Substitutions in a nanobody against the toxin RelE

The target was the addiction module toxin RelE from Bifidobacterium eulemuris.

Target sequence: MVEVRFTPEFSADLARLSRWRVDYAREVRDVVADFLATDGCVPDSYGPHVLNKPGGCYNGCVEFHMGDDDVLVLYWRGRGFVRMVRICSHAELSACRFGVEWPRGDSANK

Starting nanobody, numbered sequentially along the chain: QVQLQESGGGLVQPGGSLRLSCAASGTISIIDLMGWYRQAPGKERELVASISSGGKANYAESVEGRFTISRDNVKNTLYLQMNSLKPEDTAMYYCRDIFRDSWGQGTQVTVSS

Folding the sequences together gives this model.
């Protein structure tokens, strides 16, 4: 059994994701409940890898993604626990800047 | 908001059994991950068992084989069957909606010879 812990930032991110795409927010909760809470890791199909970009925020976290849409989930792997850290877009992660609402890729065209 | 109410605690002799219940109210959504925690006096609160909405259960090593977590998704009710109780199981037991970080007020379990 792996204890799951949440940051306030993750909880806010999950809420903003749910306001944009409730199906993605549900999938995140399912992955946490069925894989992270049991194994402390996610299936390879989610593309998990450790962040280690020079100058990057959240280095040391594991990042995985939802399908083809720009939804990244970050967690920290501890001893006997995981800490859910963030849900964000690639642009937000690269800028280390996170908004109140989910960023829309298509809104950049307006 | 989810409100959680535990029941079923009490005084029991070593080797006895108790069944805890946790009723959830205040929301109509399914609770994706629920857990039972316990806190003995002077100790940190610890997770003893969790269960997903799909029924996948996980247990702390200290209670595995003795405790069984279950849920009724229609009633939004979480259960903990506690068998072969030991004095070290004495604690306040709390249910939690893990994603919402909502806690019940707890039910006391005392295992005493």
């Amino acid at each position: 059994m792996v204890e799951v812990r949440f940051t306030p930032e993750f909880s806010a991110d999950l809420a903003r994701l749910s306001r944009w795409r409730v199906d993605y927010a549900r999938e995140v909760r399912d992955v946490v409940a069925d894989f992270l809470a049991t194994d402390g890791c996610v299936p390879d199909s989610y593309g998990p890898h450790v962040l280690n970009k020079p100058g990057g925020c959240y280095n040391g976290c594991v990042e995985f993604h939802m399908g083809d849409d720009d939804v990244l989930v970050l967690y920290w792997r501890g001893r006997g626990f995981v800490r859910m850290v963030r849900i964000c877009s690639h642009a937000e992660l690269s800028a280390c800047r996170f908004g109140v609402e989910w960023p829309r890729g298509d809104s950049a065209n307006k | 908001q989810v409100q959680l109410q535990e029941s079923g605690g009490g005084l029991v002799q070593p080797g006895g059994s108790l069944r805890l219940s946790c009723a959830a109210s205040g929301t109509i959504s399914i609770i994706d991950l629920m857990g039972w925690y316990r806190q003995a006096p002077g100790k940190e609160r610890e997770l003893v068992a969790s269960i997903s909405s799909g029924g996948k259960a996980n247990y702390a090593e200290s209670v595995e084989g003795r405790f069984t977590i279950s849920r009724d998704n229609v009633k939004n009710t979480l259960y903990l069957q506690m068998n072969s109780l030991k004095p070290e199981d004495t604690a306040m037991y709390y249910c939690r909606d893990i994603f919402r970080d909502s806690w019940g007020q707890g039910t006391q379990v005392t295992v005493s010879s």

All the structures and outcomes here were computed, with the effect of each substitution inferred from a predicted complex and never measured.

1. We began with Ser52Val, in CDR2 of the nanobody, where the serine made a hydrogen bond to Asp34 on a helix of the target. Carrying Ser52Val, the predicted complex appeared far less stable than that of the starting design. No reliable pose emerged, so we had no new contacts to inspect. Valine has no hydroxyl to offer a carboxylate, and it is branched close to the backbone, so both the missing bond and the extra bulk may have counted against it.

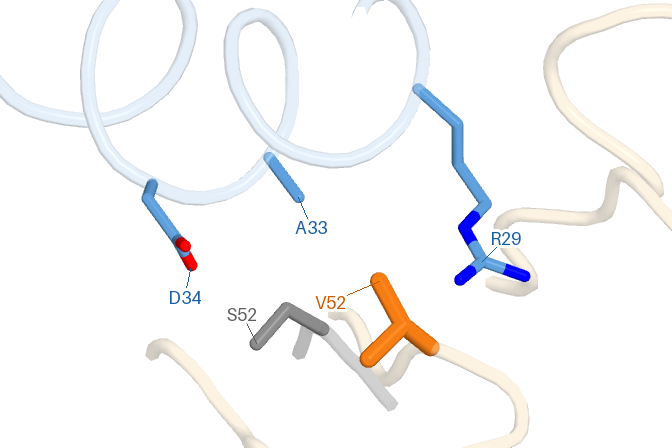
Ser52Val near the target's Arg29, Ala33 and Asp34, with the old side chain in gray, the new one in orange and target residues in blue. The close-ups each come from a single predicted structure, whose polar contacts are dashed; the text counts only contacts that most of the models share.

2. Next came Asn58Val, also in CDR2. The asparagine lay against the target's Met1 and Thr38 and was hydrogen bonded to Thr38. The prediction marked this design as probably a much worse binder than the starting one, and it gave no trustworthy placement on the target. Valine is similar in size to asparagine but cannot form a side-chain hydrogen bond, which suggested that filling the space was not enough here.

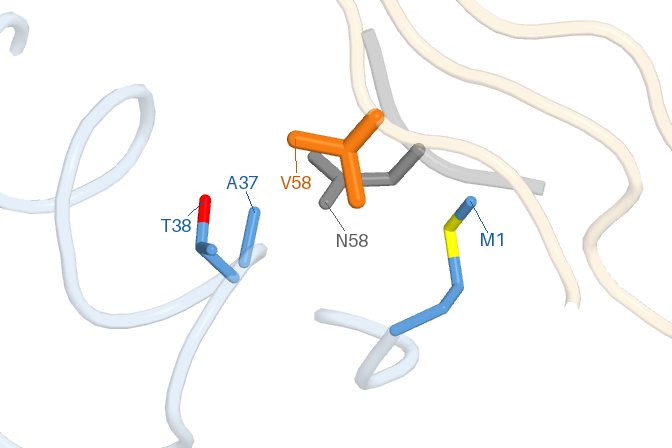
Asn58Val shown with Met1, Ala37 and Thr38 of the target.

3. We moved to CDR1 with Leu33Arg, replacing a leucine that rested on the target's Ala33. The predicted outcome for engagement of the target was a large loss relative to the starting design, with the docking left uncertain. An alanine on a helix offers a small nonpolar surface and nothing to compensate a charge, so arginine was probably a poor partner for it.

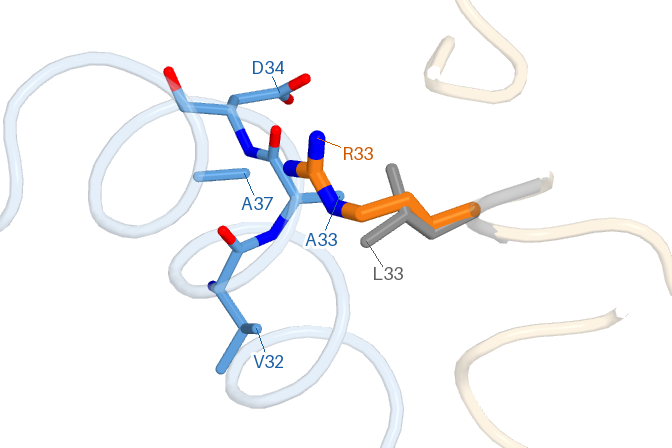
Leu33Arg laid onto the earlier design's pose, beside target residues Val32, Ala33, Asp34 and Ala37.

4. Leu33Asn exchanged the same leucine, the one touching the target's Ala33, for a neutral amide. With this substitution the modelled complex looked much less stable than the starting one, and again no dependable arrangement was found. Since an uncharged polar residue also fared badly, charge could not be the whole story. The likelier common cause was the loss of a hydrophobic side chain over the alanine.

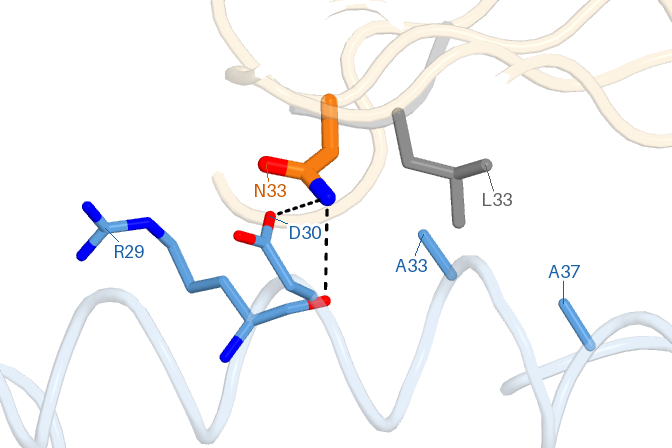
Leu33Asn with the target's Arg29, Asp30, Ala33 and Ala37.

5. With Ser52Ile we returned to the nanobody serine that hydrogen bonded to the target's Asp34. This design was predicted to be a far poorer binder than the starting one, and its position on the target could not be settled. Isoleucine repeats the branching and the nonpolar character of valine, with more bulk, and it probably suited the space beside the aspartate no better.

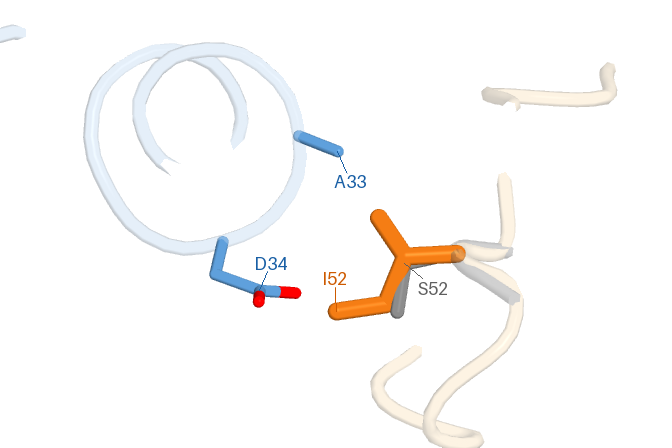
Ser52Ile superimposed on the earlier design's pose, near Ala33 and Asp34 of the target.

6. In CDR3, Ile98Arg replaced an isoleucine that packed against Phe6, on a strand of the target. For engagement of the target, the computed result was a steep drop from the starting design. No credible complex was obtained. Arginine can stack on aromatic rings, but here a long, charged chain was apparently no substitute for a compact hydrophobic one.

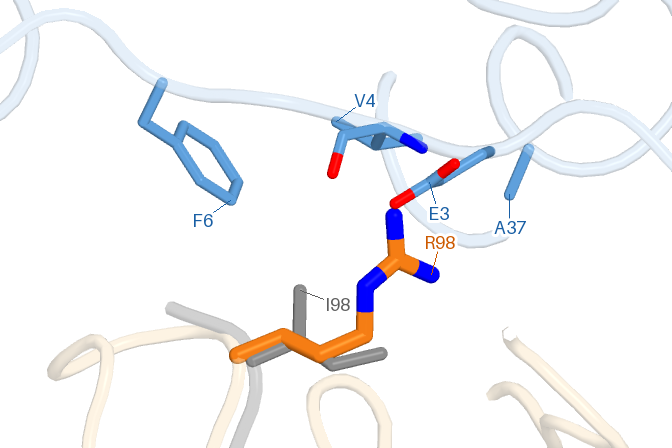
Ile98Arg placed on the earlier design's pose, with target residues Glu3, Val4, Phe6 and Ala37.

7. Asn58Lys changed the nanobody asparagine that touched the target's Met1 and hydrogen bonded to its Thr38. Carrying the lysine, the complex was predicted to be far less stable than the starting one, and it lacked a well-defined pose. Lysine can donate hydrogen bonds, but its amine is charged and sits farther from the backbone. Taken with the valine result, this suggested a need for a polar group at just the reach of asparagine. At this point the starting design was still the best design so far.

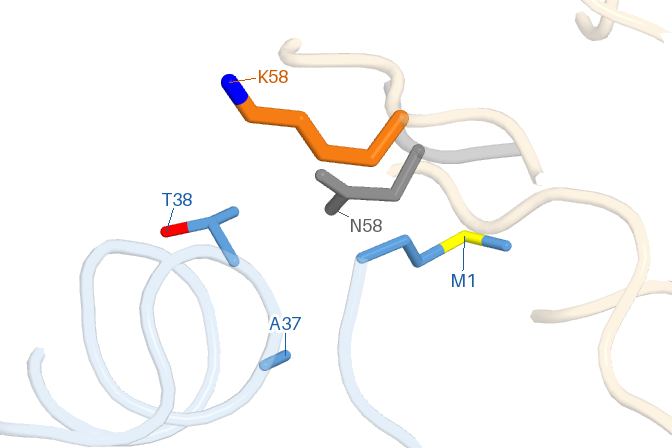
Asn58Lys alongside the target's Met1, Ala37 and Thr38.

8. Leu33Phe put an aromatic ring in place of the CDR1 leucine that lay on the target's Ala33. The prediction rated it as probably a better binder than the starting design. The phenylalanine kept the contact with Ala33 and extended to Ala37, one turn along the target helix, while the nanobody's Asp32 lost its packing against the target's Arg29. Alanines leave a helix face low and open, and a broad hydrophobic ring probably covered that face more fully than leucine did. That reading also fitted the losses with arginine and asparagine. We carried Leu33Phe forward.

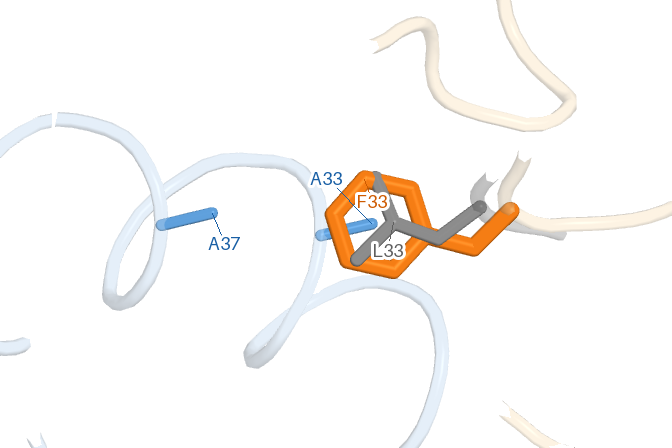
Leu33Phe with Ala33 and Ala37 of the target.

9. On that background came Phe99Val, in CDR3. The phenylalanine was in contact with the target's Phe6, Arg29 and Val32, spanning the strand and the helix. The predicted effect on engagement was a large loss against the best design so far, and no convincing pose remained. Valine is hydrophobic too, but it was probably too short to connect those surfaces.

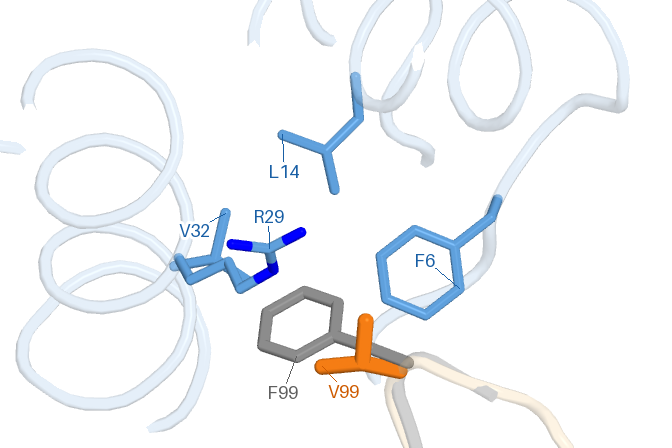
Phe99Val overlaid on the earlier design's pose, among target residues Phe6, Leu14, Arg29 and Val32.

10. Ser53Arg altered a CDR2 serine that only grazed the target's Asp30. With Ser53Arg, the modelled complex appeared far more stable than that of the best design so far. The new arginine lay close to the target's Arg26, a pairing of like charges that would ordinarily be unfavorable. The contacts therefore did not explain the gain. A general attraction to the nearby Asp30 was conceivable, but this design showed no salt bridge to it. We kept Ser53Arg together with Leu33Phe.

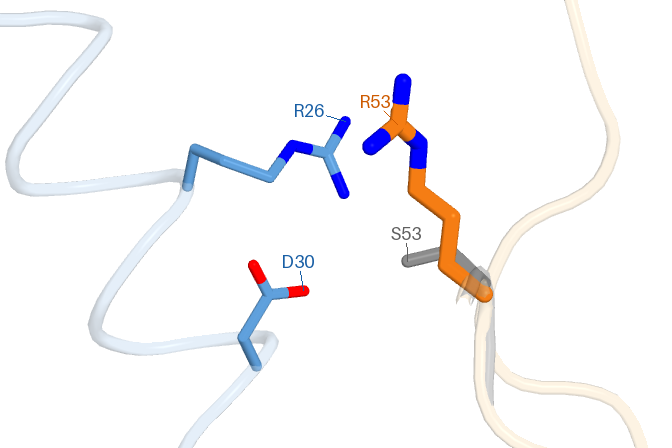
Ser53Arg shown with the target's Arg26 and Asp30.

11. Then came Ser52Leu. In the best design so far, this nanobody serine packed on the target's Ala33 as well as hydrogen bonding to Asp34. The leucine design was expected to bind much more weakly, and it could not be placed with any certainty. Leucine branches farther from the backbone than valine or isoleucine, so the position of the branch seemed not to be the issue. All of them were larger than serine and lacked its hydroxyl.

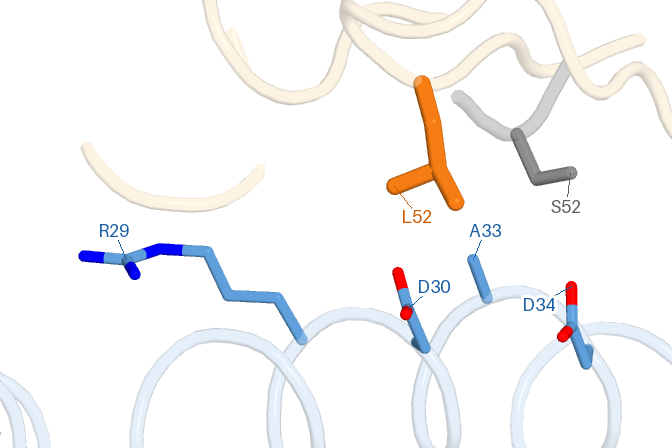
Ser52Leu near Arg29, Asp30, Ala33 and Asp34 of the target.

12. Ser52Asn offered a polar replacement for that serine, with its contact to the target's Ala33 and its bond to Asp34. The computed outcome for engagement was a large loss compared with the best design so far. This time we could see a pose, and the asparagine still hydrogen bonded to Asp34, although it no longer packed on Ala33. The nanobody's Lys56 lost its packing on the target's Asp34 and Thr38, and the nanobody's Asp32 was no longer close to the target's Asp30. Keeping the hydrogen bond was thus not sufficient. Serine's small size probably mattered too, by letting the loop sit close to the helix.

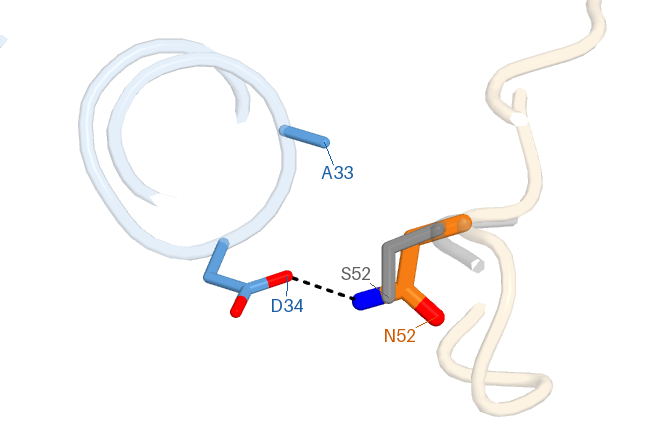
Ser52Asn beside the target's Ala33 and Asp34.

13. Asp32Asn removed a charge from CDR1. The nanobody's aspartate formed a salt bridge with the target's Arg29, but it also sat near the like charge of the target's Asp30. Carrying Asp32Asn, the predicted complex appeared less stable than that of the best design so far. The asparagine made only glancing contact with Arg29. Because the two side chains have nearly the same shape, we could infer that the salt bridge was worth more than relief from the neighboring repulsion.

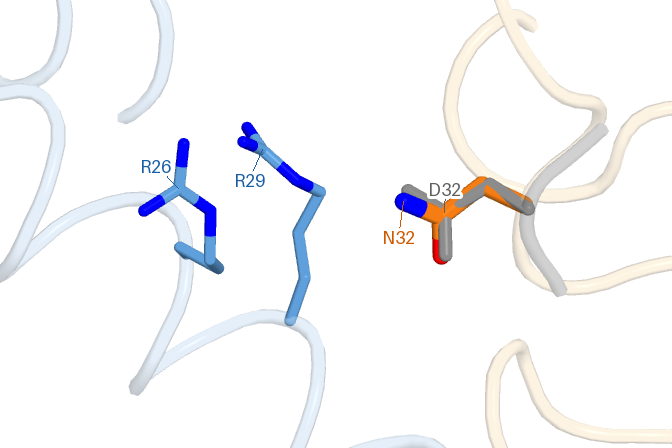
Asp32Asn with target residues Arg26 and Arg29.

14. Ile98Trp enlarged the CDR3 residue that lay against the target's Phe6. By prediction, this was probably a much worse binder than the best design so far, and it had no reliable pose. Tryptophan is largely nonpolar and might have stacked on the phenylalanine, but it is much bulkier than isoleucine. With arginine also disfavored, the site seemed to have room only for a compact side chain.

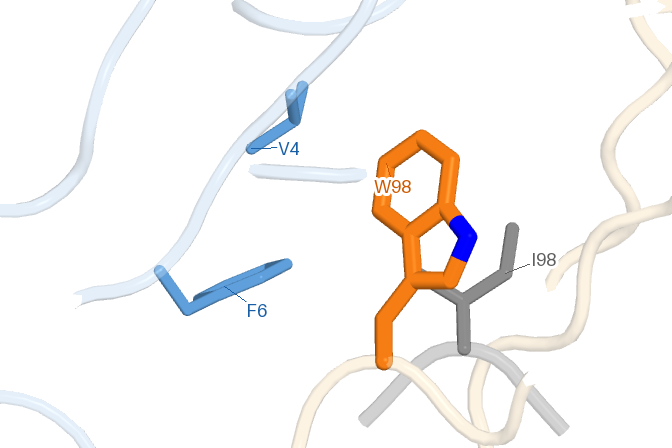
Ile98Trp next to Val4 and Phe6 of the target.

15. Phe99Ser put a small polar residue where the nanobody's ring met the target's Phe6, Arg29 and Val32. Predicted engagement fell far below that of the best design so far, and the docking was unresolved. Serine supplies even less nonpolar surface than valine, so it probably left this patch of the target uncovered.

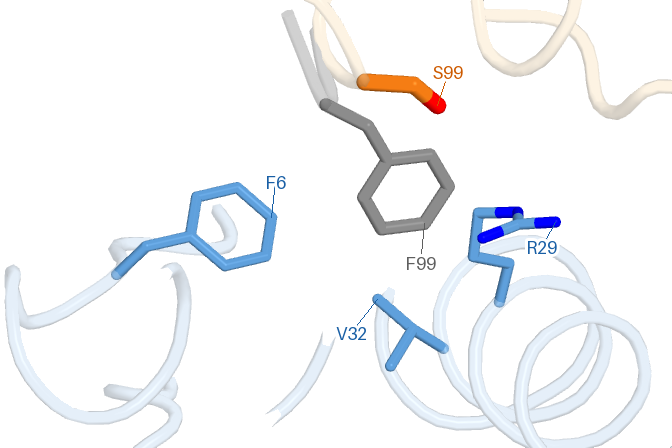
Ser99 from Phe99Ser laid onto the earlier design's pose, with the target's Phe6, Arg29 and Val32.

16. Phe99Arg replaced the same ring, and its packing on the target's Phe6, Arg29 and Val32, with a long basic side chain. The modelled complex looked far less stable than that of the best design so far, with no dependable orientation. Arginine has reach, but it would bring a positive charge to hydrophobic residues and to the target's own Arg29. Together, the substitutions at this position pointed to a need for both size and hydrophobicity.

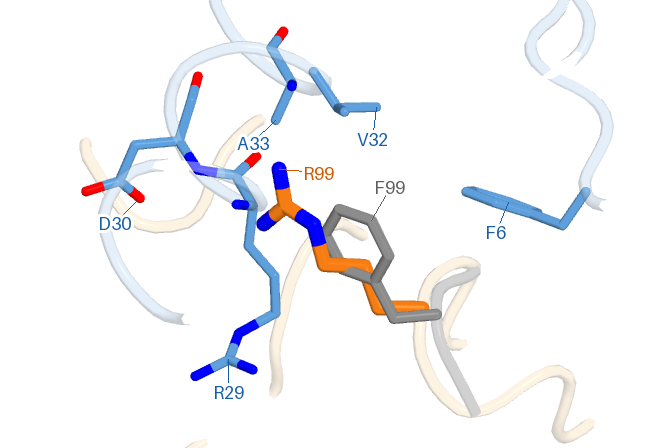
Phe99Arg set on the earlier design's pose, near target residues Phe6, Arg29, Asp30, Val32 and Ala33.

17. Ser52Tyr moved the hydroxyl onto a large ring, at the nanobody position that touched the target's Ala33 and bonded to Asp34. This design was predicted to bind far less well than the best design so far. The tyrosine packed on the target's Asp30 and Ala33 and hydrogen bonded to Asp30, including its backbone, but the bond to Asp34 was gone. As with asparagine, the nanobody's Lys56 stopped packing on Asp34 and Thr38, and its Asp32 was no longer near Asp30. The new contacts probably came at the cost of how the loop was seated, consistent with every larger residue tried here.

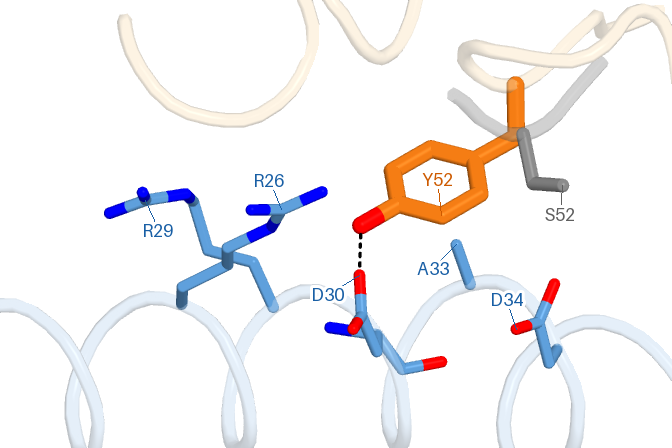
Ser52Tyr with the target's Arg26, Arg29, Asp30, Ala33 and Asp34.

18. Gly54Arg added a side chain at a CDR2 position that had no steady contact with the target. The predicted outcome for engagement was an improvement over the best design so far. The new arginine packed on the target's Asp30 and formed a salt bridge with Asp34. The nanobody's Arg53 now made a salt bridge with Asp30, while its Lys56 gave up a hydrogen bond to the backbone of Asp34. These aspartates lie one turn apart on the helix, and matching them with neighboring arginines probably outweighed the lost bond. We kept Gly54Arg.

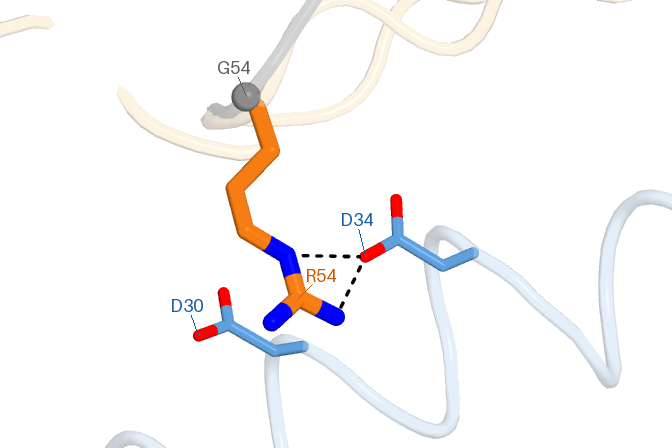
Gly54Arg shown with Asp30 and Asp34 of the target.

The best design overall carried Leu33Phe, Ser53Arg and Gly54Arg. It was predicted to bind far better than the starting nanobody, and its interface was modelled with confidence.

Final sequence: QVQLQESGGGLVQPGGSLRLSCAASGTISIIDFMGWYRQAPGKERELVASISRRGKANYAESVEGRFTISRDNVKNTLYLQMNSLKPEDTAMYYCRDIFRDSWGQGTQVTVSS

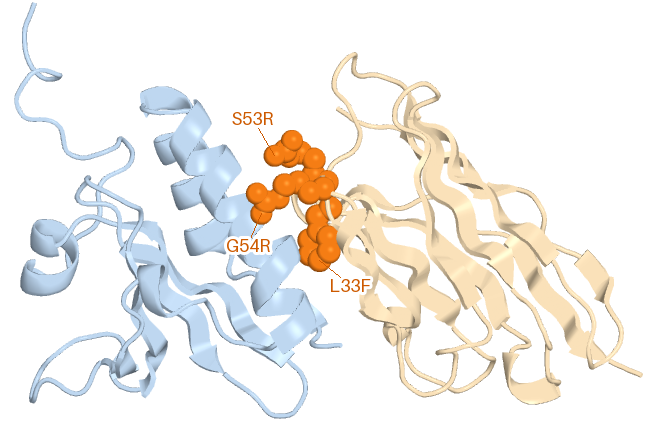
The whole final complex, with the target in pale blue, the nanobody in pale orange and the side chains that differ from the start as orange spheres.

So what did this target want from a binder? The predictions favored hydrophobic cover for its nonpolar surfaces. That meant a broad ring at nanobody position 33 over the target's Ala33 and Ala37, a compact isoleucine at 98 against Phe6, and phenylalanine at 99 across Phe6, Arg29 and Val32. Along the helix they favored complementary charges, with the nanobody's Asp32 facing the target's Arg29, and arginines at 53 and 54 facing Asp30 and Asp34, although the initial gain at 53 went unexplained. They also favored short polar side chains at nanobody positions 52 and 58, serine for the target's Asp34 and asparagine for its Thr38. The nanobody's Leu47 on Met1 and Lys56 on Thr38 completed the interface, but neither was varied.

The predictions argued against anything larger than serine at 52, even a residue able to hydrogen bond, and against valine or lysine at 58. They also disfavored polar or charged residues at 33, long or bulky ones at 98, small or charged ones at 99, and removal of the negative charge at 32.